# Fitting an antibody to a peptidoglycan-binding protein

How does an antibody grip a surface where charges, small greasy patches and exposed backbone sit side by side? Charges need partners, nonpolar patches need a close fit, and backbone needs well-aimed hydrogen bonds. This site on a peptidoglycan-binding protein from Actinomadura syzygii presents all three, across two helical stretches and the loop between them.

The target sequence: MPWATPTLLKGSTGPRVKWLQDALVGLGYELDVAGAFGRDTKKGVLAFQKGHRDENGNKLAADGEYGHHSARALFIAHGGAPQHAI

The starting antibody Fv: VH: QVQLQQSGAEVKKPGESLKISCEASGYDITFSSIGWVRQMPGKGLEWMGIIVLFDSYIRYSPPFQGQVTITADRSITTAYLEWSSLKASDTAMYYCARSGPLIRKGGFDPWGQGTLVTVSS VL: DIQMTQSPDSLAVSLGERATINCESSQTLYYDFLQKNLLAWYQQKPGQPPKLLISWASTRASGVPDRFSGSGSGTSFTLTISSLQAEDVAVYYCQQYQPGRRTFGQGTRLEIK

Modelled complex:
Amino acid sequence: MPWATPTLLKGSTGPRVKWLQDALVGLGYELDVAGAFGRDTKKGVLAFQKGHRDENGNKLAADGEYGHHSARALFIAHGGAPQHAI
Amino acid sequence: QVQLQQSGAEVKKPGESLKISCEASGYDITFSSIGWVRQMPGKGLEWMGIIVLFDSYIRYSPPFQGQVTITADRSITTAYLEWSSLKASDTAMYYCARSGPLIRKGGFDPWGQGTLVTVSS
Amino acid sequence: DIQMTQSPDSLAVSLGERATINCESSQTLYYDFLQKNLLAWYQQKPGQPPKLLISWASTRASGVPDRFSGSGSGTSFTLTISSLQAEDVAVYYCQQYQPGRRTFGQGTRLEIK
Repeated sequence: MPWATPTLLKGSTGPRVKWLQDALVGLGYELDVAGAFGRDTKKGVLAFQKGHRDENGNKLAADGEYGHHSARALFIAHGGAPQHAI
Repeated sequence: QVQLQQSGAEVKKPGESLKISCEASGYDITFSSIGWVRQMPGKGLEWMGIIVLFDSYIRYSPPFQGQVTITADRSITTAYLEWSSLKASDTAMYYCARSGPLIRKGGFDPWGQGTLVTVSS
Repeated sequence: DIQMTQSPDSLAVSLGERATINCESSQTLYYDFLQKNLLAWYQQKPGQPPKLLISWASTRASGVPDRFSGSGSGTSFTLTISSLQAEDVAVYYCQQYQPGRRTFGQGTRLEIK
């Protein structure tokens, strides 16, 4: 399942970035939803990573980059809803 | 049930520092955030900023950026609002209020009882 | 920044009659990700904190009497009290909660005529 491919990071743009921003906002992270991965999006991803665990209960890499394990953790935090097609 | 208990009223002089608190109870901090709202005497409500207790993510309302500091201690589920140097214009009622994540809950509910801050010479 | 304007600033309504308060936003409050309007209404009585009445423009909060209803979408919203009671004397605020921003209307004072 390629929902975090390629990894989203500072400088990334497009619909996958907008979806990430919407998902973070949905969990309470207050940031603008612009479809451009800037400093505030990185701050939100980093905060999410520090506060959540991956699908196996292991710590997420706290690097502010939205990869495969962060994507699965975010789906779990949203109750596993598949409507977030990445 | 989530309850918010704020620290007591304060009477201060200009230039003094102050830190007021908002303690949350009722026990799911994973997606809870605390907002701070100012109400100046005889005026309406102004959102100051919000903090996610679980991971201390903070967003300030632009007029308050750099004017106050919002922090939290998640081990005791408490948010703080802090001034390094109070002004007479900081005289107001300060509320904290809980926001749930938008996928679960809209609006602020519940609200703390308020902390009256009076700053006068 | 999203501006929120309430009308009227104050009104007086007879007991048992309908009270109507309007709220206009400078931008749409419809949030397509959640398919909801991000608009709340609060009641504030003297000496008390605000109390949530309505979220998502039209959803009553728990314990709020059904004489309170919210309607509208996009930029125009209405709070209606279908049969005014004495305990409804208060200031009412609308609030937008779009991502990253929160803005309250200036408030509407409701009194018994």

Every verdict on binding here is computed from predicted structures, and neither has been measured. H: and L: mark the antibody's heavy and light chains, each numbered sequentially, and unprefixed residues belong to the target. Each variant is built on the working design, the best one so far.

## H:D55→W and L:Y31→F

H:D55, in CDR-H2, hydrogen-bonds to Y29 and touches A47. L:Y31, in CDR-L1, hydrogen-bonds to D22 and rests against V25. Where is this variant predicted to land relative to the working design?

Below it, with no reliable binding pose. Both mutations remove a hydrogen-bonding group, and either loss could be responsible.

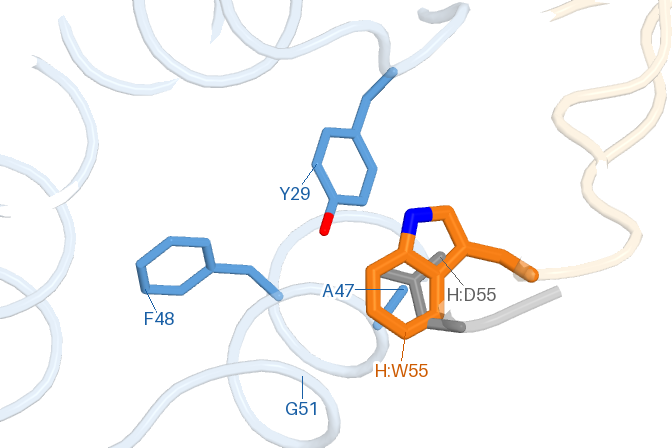
H:D55→W beside Y29, A47, F48 and G51, with the old side chain gray, the new one orange and target residues blue. Each close-up shows one of several predicted models, with close polar atoms joined by dashes; the description keeps to bonds found in a majority of the models.

## H:R59→V

H:R59, in CDR-H2, forms a salt bridge with D32 and a hydrogen bond to the E30 backbone. Is the valine variant a stronger predicted binder?

No, it is weaker, and its placement becomes uncertain. Valine is short and uncharged, so it probably leaves this acidic patch without a partner.

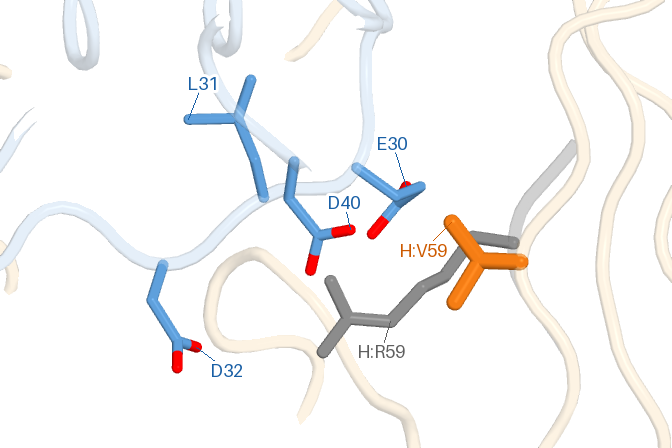
H:R59→V near E30, L31, D32 and D40.

## L:P99→W and L:R101→V

In CDR-L3, L:P99 nestles against V25 and V33, while L:R101 only grazes E30. Does predicted binding drop with these mutations?

Yes, it drops, and no dependable pose emerges. Tryptophan may be too bulky for the proline's niche, though the lost arginine could also matter.

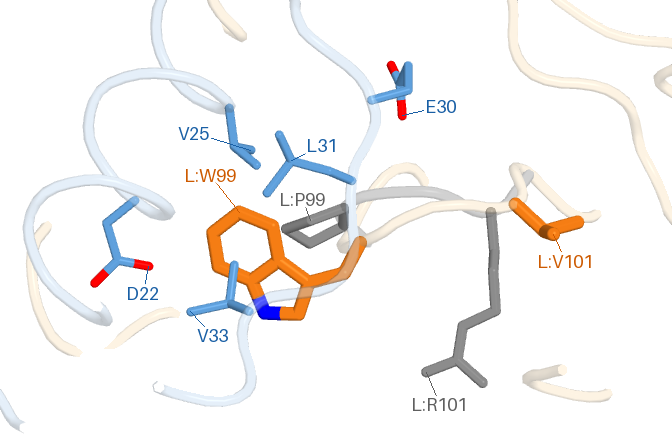
L:P99→W and L:R101→V laid onto the earlier design's pose, near D22, V25, E30, L31 and V33.

## L:Y31→E

L:Y31 offers its hydroxyl to D22 and its ring to V25. Where does glutamate place the variant in the predictions?

Below the working design, without a trustworthy pose. Glutamate gives up the ring and would bring a negative charge toward D22, a likely mismatch on both counts.

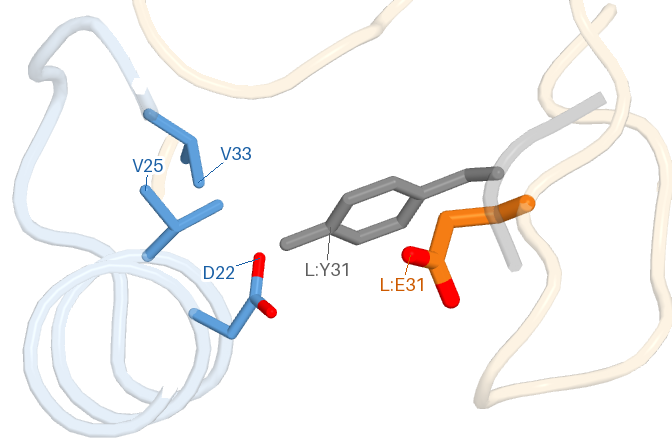
L:Y31→E laid onto the earlier design's pose, near D22, V25 and V33.

## H:Y57→S and L:D32→Y

H:Y57, in CDR-H2, lies across Y29, E30, K43, G44 and A47 and hydrogen-bonds to the E30 backbone. L:D32, in CDR-L1, pairs with K18. Is this variant expected to bind more strongly?

No, about as well, and the working design stays. Serine merely brushes E30 and K43, and the new tyrosine finds no lasting contact. Elsewhere some contacts vanish, while H:V52 meets E30, H:F54 meets A47 and H:R59 meets L31. That rearrangement may offset the losses.

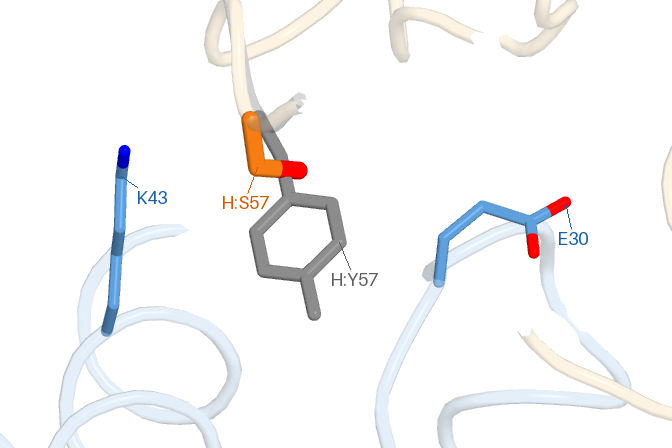
H:Y57→S near E30 and K43, with the old binder laid onto the new pose.

## L:F33→L

L:F33, in CDR-L1, sits against W19, D22 and H78. Does modelled binding fall with leucine here?

Yes, it falls, and the pose becomes doubtful. Leucine is still hydrophobic, which suggests that the ring's size or flat shape matters.

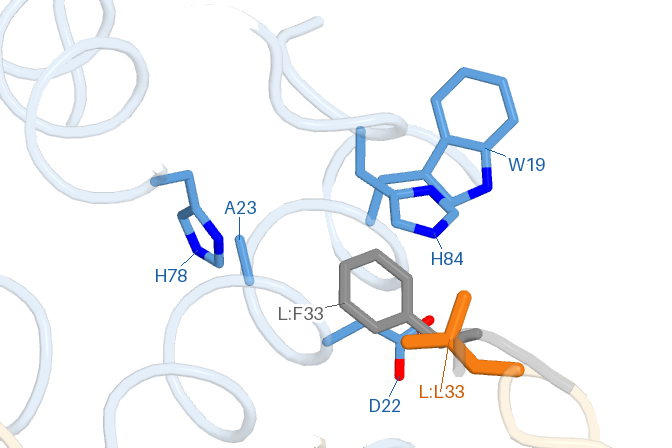
L:F33→L among W19, D22, A23, H78 and H84.

## H:S33→N

H:S33, in CDR-H1, has no consistent contact with the target. Where is the asparagine variant predicted to land?

Above the working design, so the mutation is carried forward. Asparagine hydrogen-bonds to the G28 backbone, plausibly because its amide reaches farther than serine's hydroxyl. The gain comes despite lost contacts with L27 and Y29, including the hydrogen bond from H:D55.

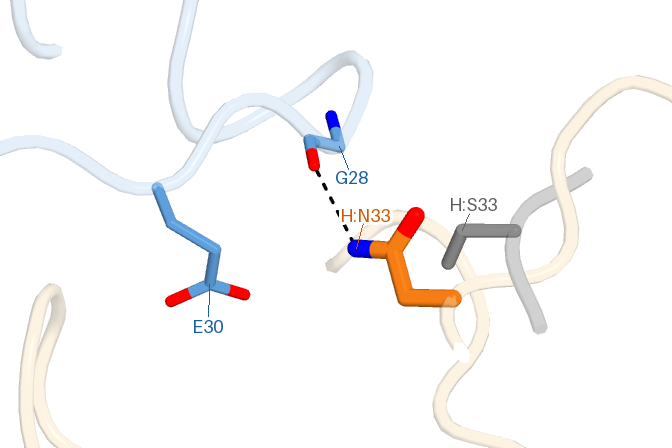
H:S33→N beside G28 and E30.

## H:I103→Y and L:F33→D

H:I103, in CDR-H3, touches G26 and shares a backbone hydrogen bond with it. L:F33 now contacts D22, A23, H78 and P82. Is this a stronger binder in the model?

No, it is far weaker, with no credible pose. Aspartate would replace a ring with a negative charge beside D22, and tyrosine might crowd G26. Their effects cannot be separated.

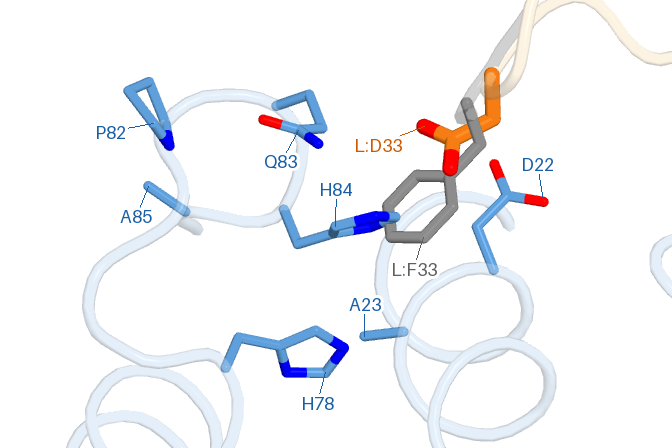
L:F33→D with D22, A23, H78, P82, Q83, H84 and A85.

## H:V52→R

H:V52, in CDR-H2, only skims G28 and E30. Does arginine lower predicted binding?

No, it climbs, and this becomes the working design. Arginine stretches along G28 and Y29, hydrogen-bonding to Y29 and the L27 backbone. H:D55 regains its bond to Y29, although H:L102 and H:I103 lose their backbone bonds to G26. The benefit seems to come from reach and hydrogen bonding, since the arginine forms no salt bridge with the target.

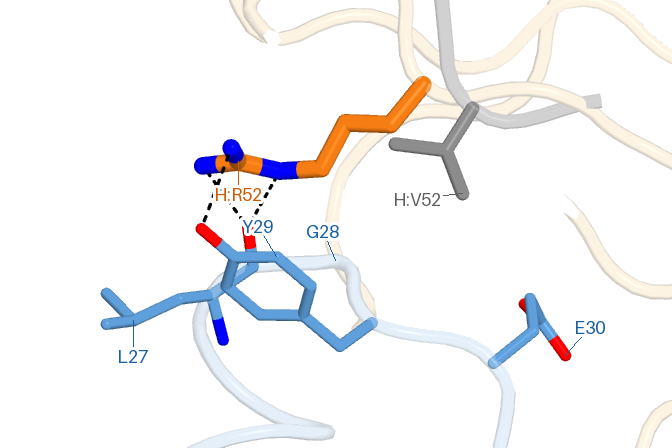
H:V52→R alongside L27, G28, Y29 and E30.

## H:R59→I and L:P99→L

H:R59 now forms salt bridges with both D32 and D40, and L:P99 still rests on V25 and V33. Where do the predictions put this pair?

Far below the working design, with no settled pose. Isoleucine removes the positive charge, as valine did, while leucine gives up proline's compact ring. Both may contribute.

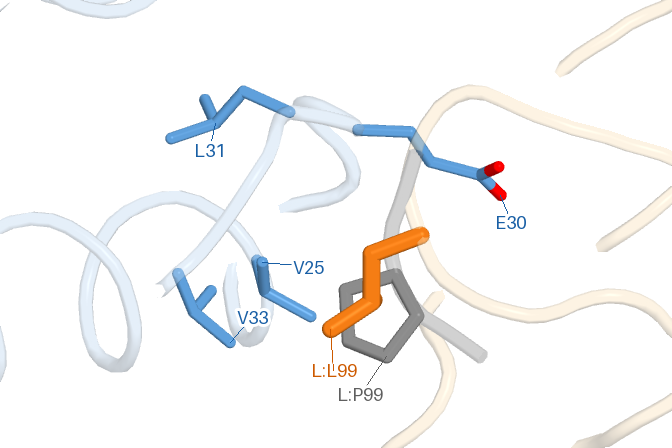
L:P99→L near V25, E30, L31 and V33.

## H:Y57→L and L:R101→W

H:Y57 covers Y29, E30, K43 and G44 and hydrogen-bonds to the backbone of E30 and D40. L:R101 now forms a salt bridge with D32. Is this variant predicted to bind more tightly?

No, it is weaker. Leucine touches Y29, K43 and A47 but cannot make those hydrogen bonds, tryptophan hardly reaches E30, and H:D55 loses its bond to Y29. Since the serine variant gave up the H:57 ring without a net cost, the lost salt bridge is a reasonable suspect, though it is not tested alone.

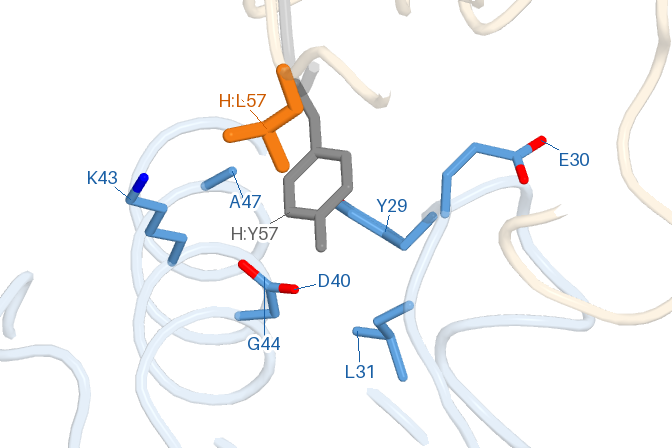
H:Y57→L among Y29, E30, L31, D40, K43, G44 and A47.

## H:R52→A

H:R52 lies along G28 and Y29, bonding to Y29 and the L27 backbone. Does computed binding drop with alanine?

Yes, sharply. Alanine makes no lasting contact, and H:D55 and H:Y57 also let go of Y29. H:I103 recovers its bond to G26, but that does not compensate. The arginine appears both to grip the loop and to help its neighbors do so.

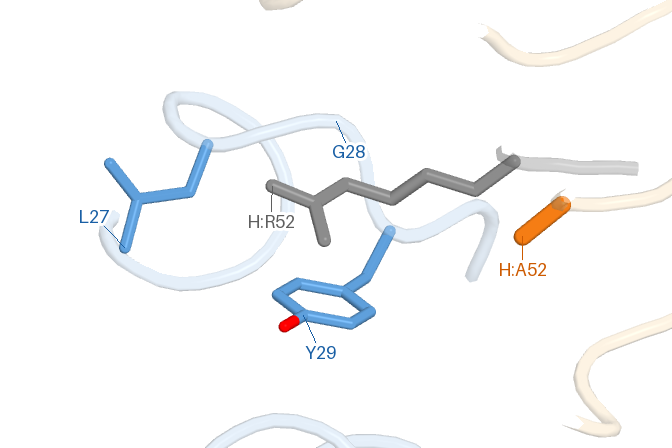
H:R52→A beside L27, G28 and Y29.

## H:I58→Y and H:R104→W

Both positions are peripheral: H:I58 in CDR-H2 grazes K43, and H:R104 in CDR-H3 grazes I86. Where does this variant land in the predictions?

Above the working design, and both mutations are kept. H:Y58 hydrogen-bonds to K43 through its own backbone, while H:W104 settles against A81 and P82. H:P101 also gains contact with G28, and L:Y31 with V33. The rings may improve how the whole antibody sits, but neither can be credited alone.

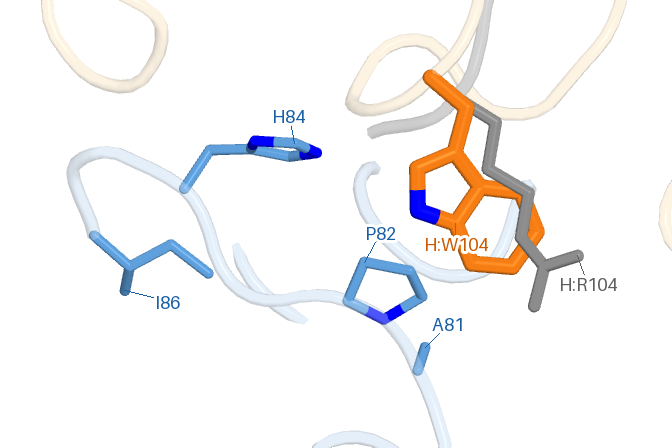
H:R104→W near A81, P82, H84 and I86.

## L:P99→F

L:P99 remains tucked against V25 and V33. Does phenylalanine make a stronger predicted binder?

No, a far weaker one. It keeps V33 but loses V25, and neighboring L:G100 loses its backbone hydrogen bond to E30. Proline probably shapes the loop as well as filling the niche, which also fits the tryptophan and leucine variants.

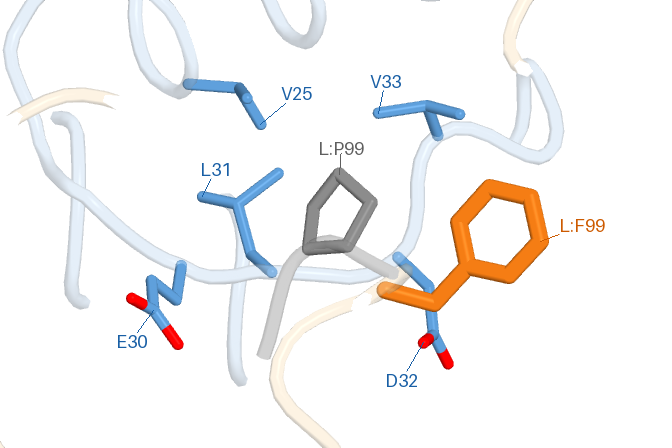
L:P99→F among V25, E30, L31, D32 and V33.

## H:Y57→F and H:R59→K

H:Y57 spans Y29, E30, K43, G44 and A47, and H:R59 pairs with D40. Both hydrogen-bond to the E30 backbone. Does predicted binding fall with these mutations?

No, it rises, and both are carried forward. Phenylalanine keeps most of the footprint and adds L31, while lysine keeps the D40 salt bridge. Their hydrogen bonds to E30 disappear, so ring and charge seem to be enough here. The contacts do not clearly explain the gain or say which mutation supplies it.

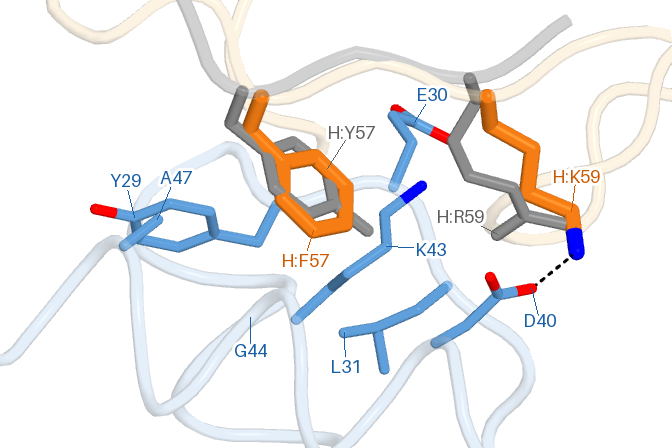
H:Y57→F and H:R59→K with Y29, E30, L31, D40, K43, G44 and A47.

## H:L102→Y and L:D32→S

H:L102, in CDR-H3, leans on V25. L:D32 pairs with K18 but also sits near the like charge of D22. Where is this variant predicted to land?

Far below the working design. Tyrosine leaves V25 and only brushes G26, while serine scarcely reaches K18. An earlier variant lost the K18 salt bridge and held steady, so the change at H:102 may matter more, although this pair cannot settle it.

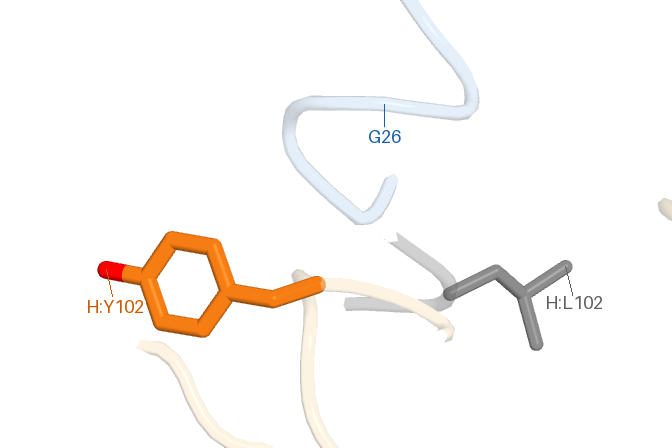
H:L102→Y near G26, with the old binder laid onto the new pose.

## What this target wants from a binder

The best design carries H:S33→N, H:V52→R, H:Y57→F, H:I58→Y, H:R59→K and H:R104→W, with the light chain unchanged. It is predicted to bind far better than the start, though its modelled interface is only moderately certain.

Its sequence: VH: QVQLQQSGAEVKKPGESLKISCEASGYDITFSNIGWVRQMPGKGLEWMGIIRLFDSFYKYSPPFQGQVTITADRSITTAYLEWSSLKASDTAMYYCARSGPLIWKGGFDPWGQGTLVTVSS VL: DIQMTQSPDSLAVSLGERATINCESSQTLYYDFLQKNLLAWYQQKPGQPPKLLISWASTRASGVPDRFSGSGSGTSFTLTISSLQAEDVAVYYCQQYQPGRRTFGQGTRLEIK

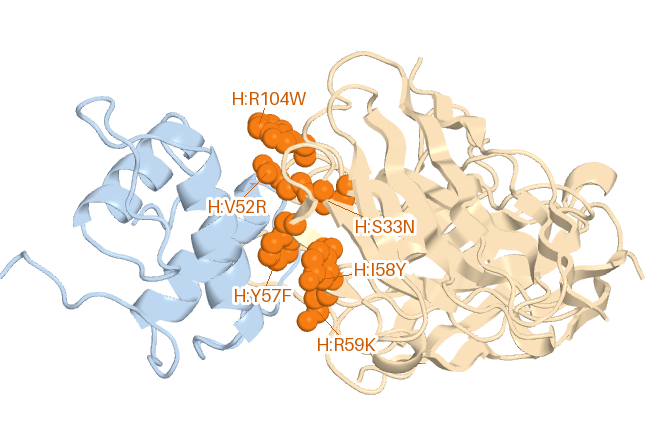
The final complex, with the target pale blue, the binder pale orange and the side chains that differ from the start as orange spheres.

The predictions favor hydrogen-bond donors that reach the L27 to Y29 stretch: asparagine at H:33 and, especially, arginine at H:52, with H:D55 also bonding to Y29. They favor a positive charge at H:59 facing the acidic patch around D40. Phenylalanine at H:57 covers the surface between the loop and K43, though a ring there is not shown to be essential. The aromatic pair at H:58 and H:104 helps together, but the tryptophan's contacts do not persist in the final model.

On the light chain, the predictions favor keeping L:Y31 and L:F33 against D22, and the compact L:P99 against V25 and V33. L:G100 and L:R102 hold E30, L:D32 pairs with K18, and H:L102 adds cover for V25.

The changes to avoid, by these predictions, are new acidic side chains near D22, bulky replacements for L:P99, a short side chain at H:52 and a hydrophobic one at H:59.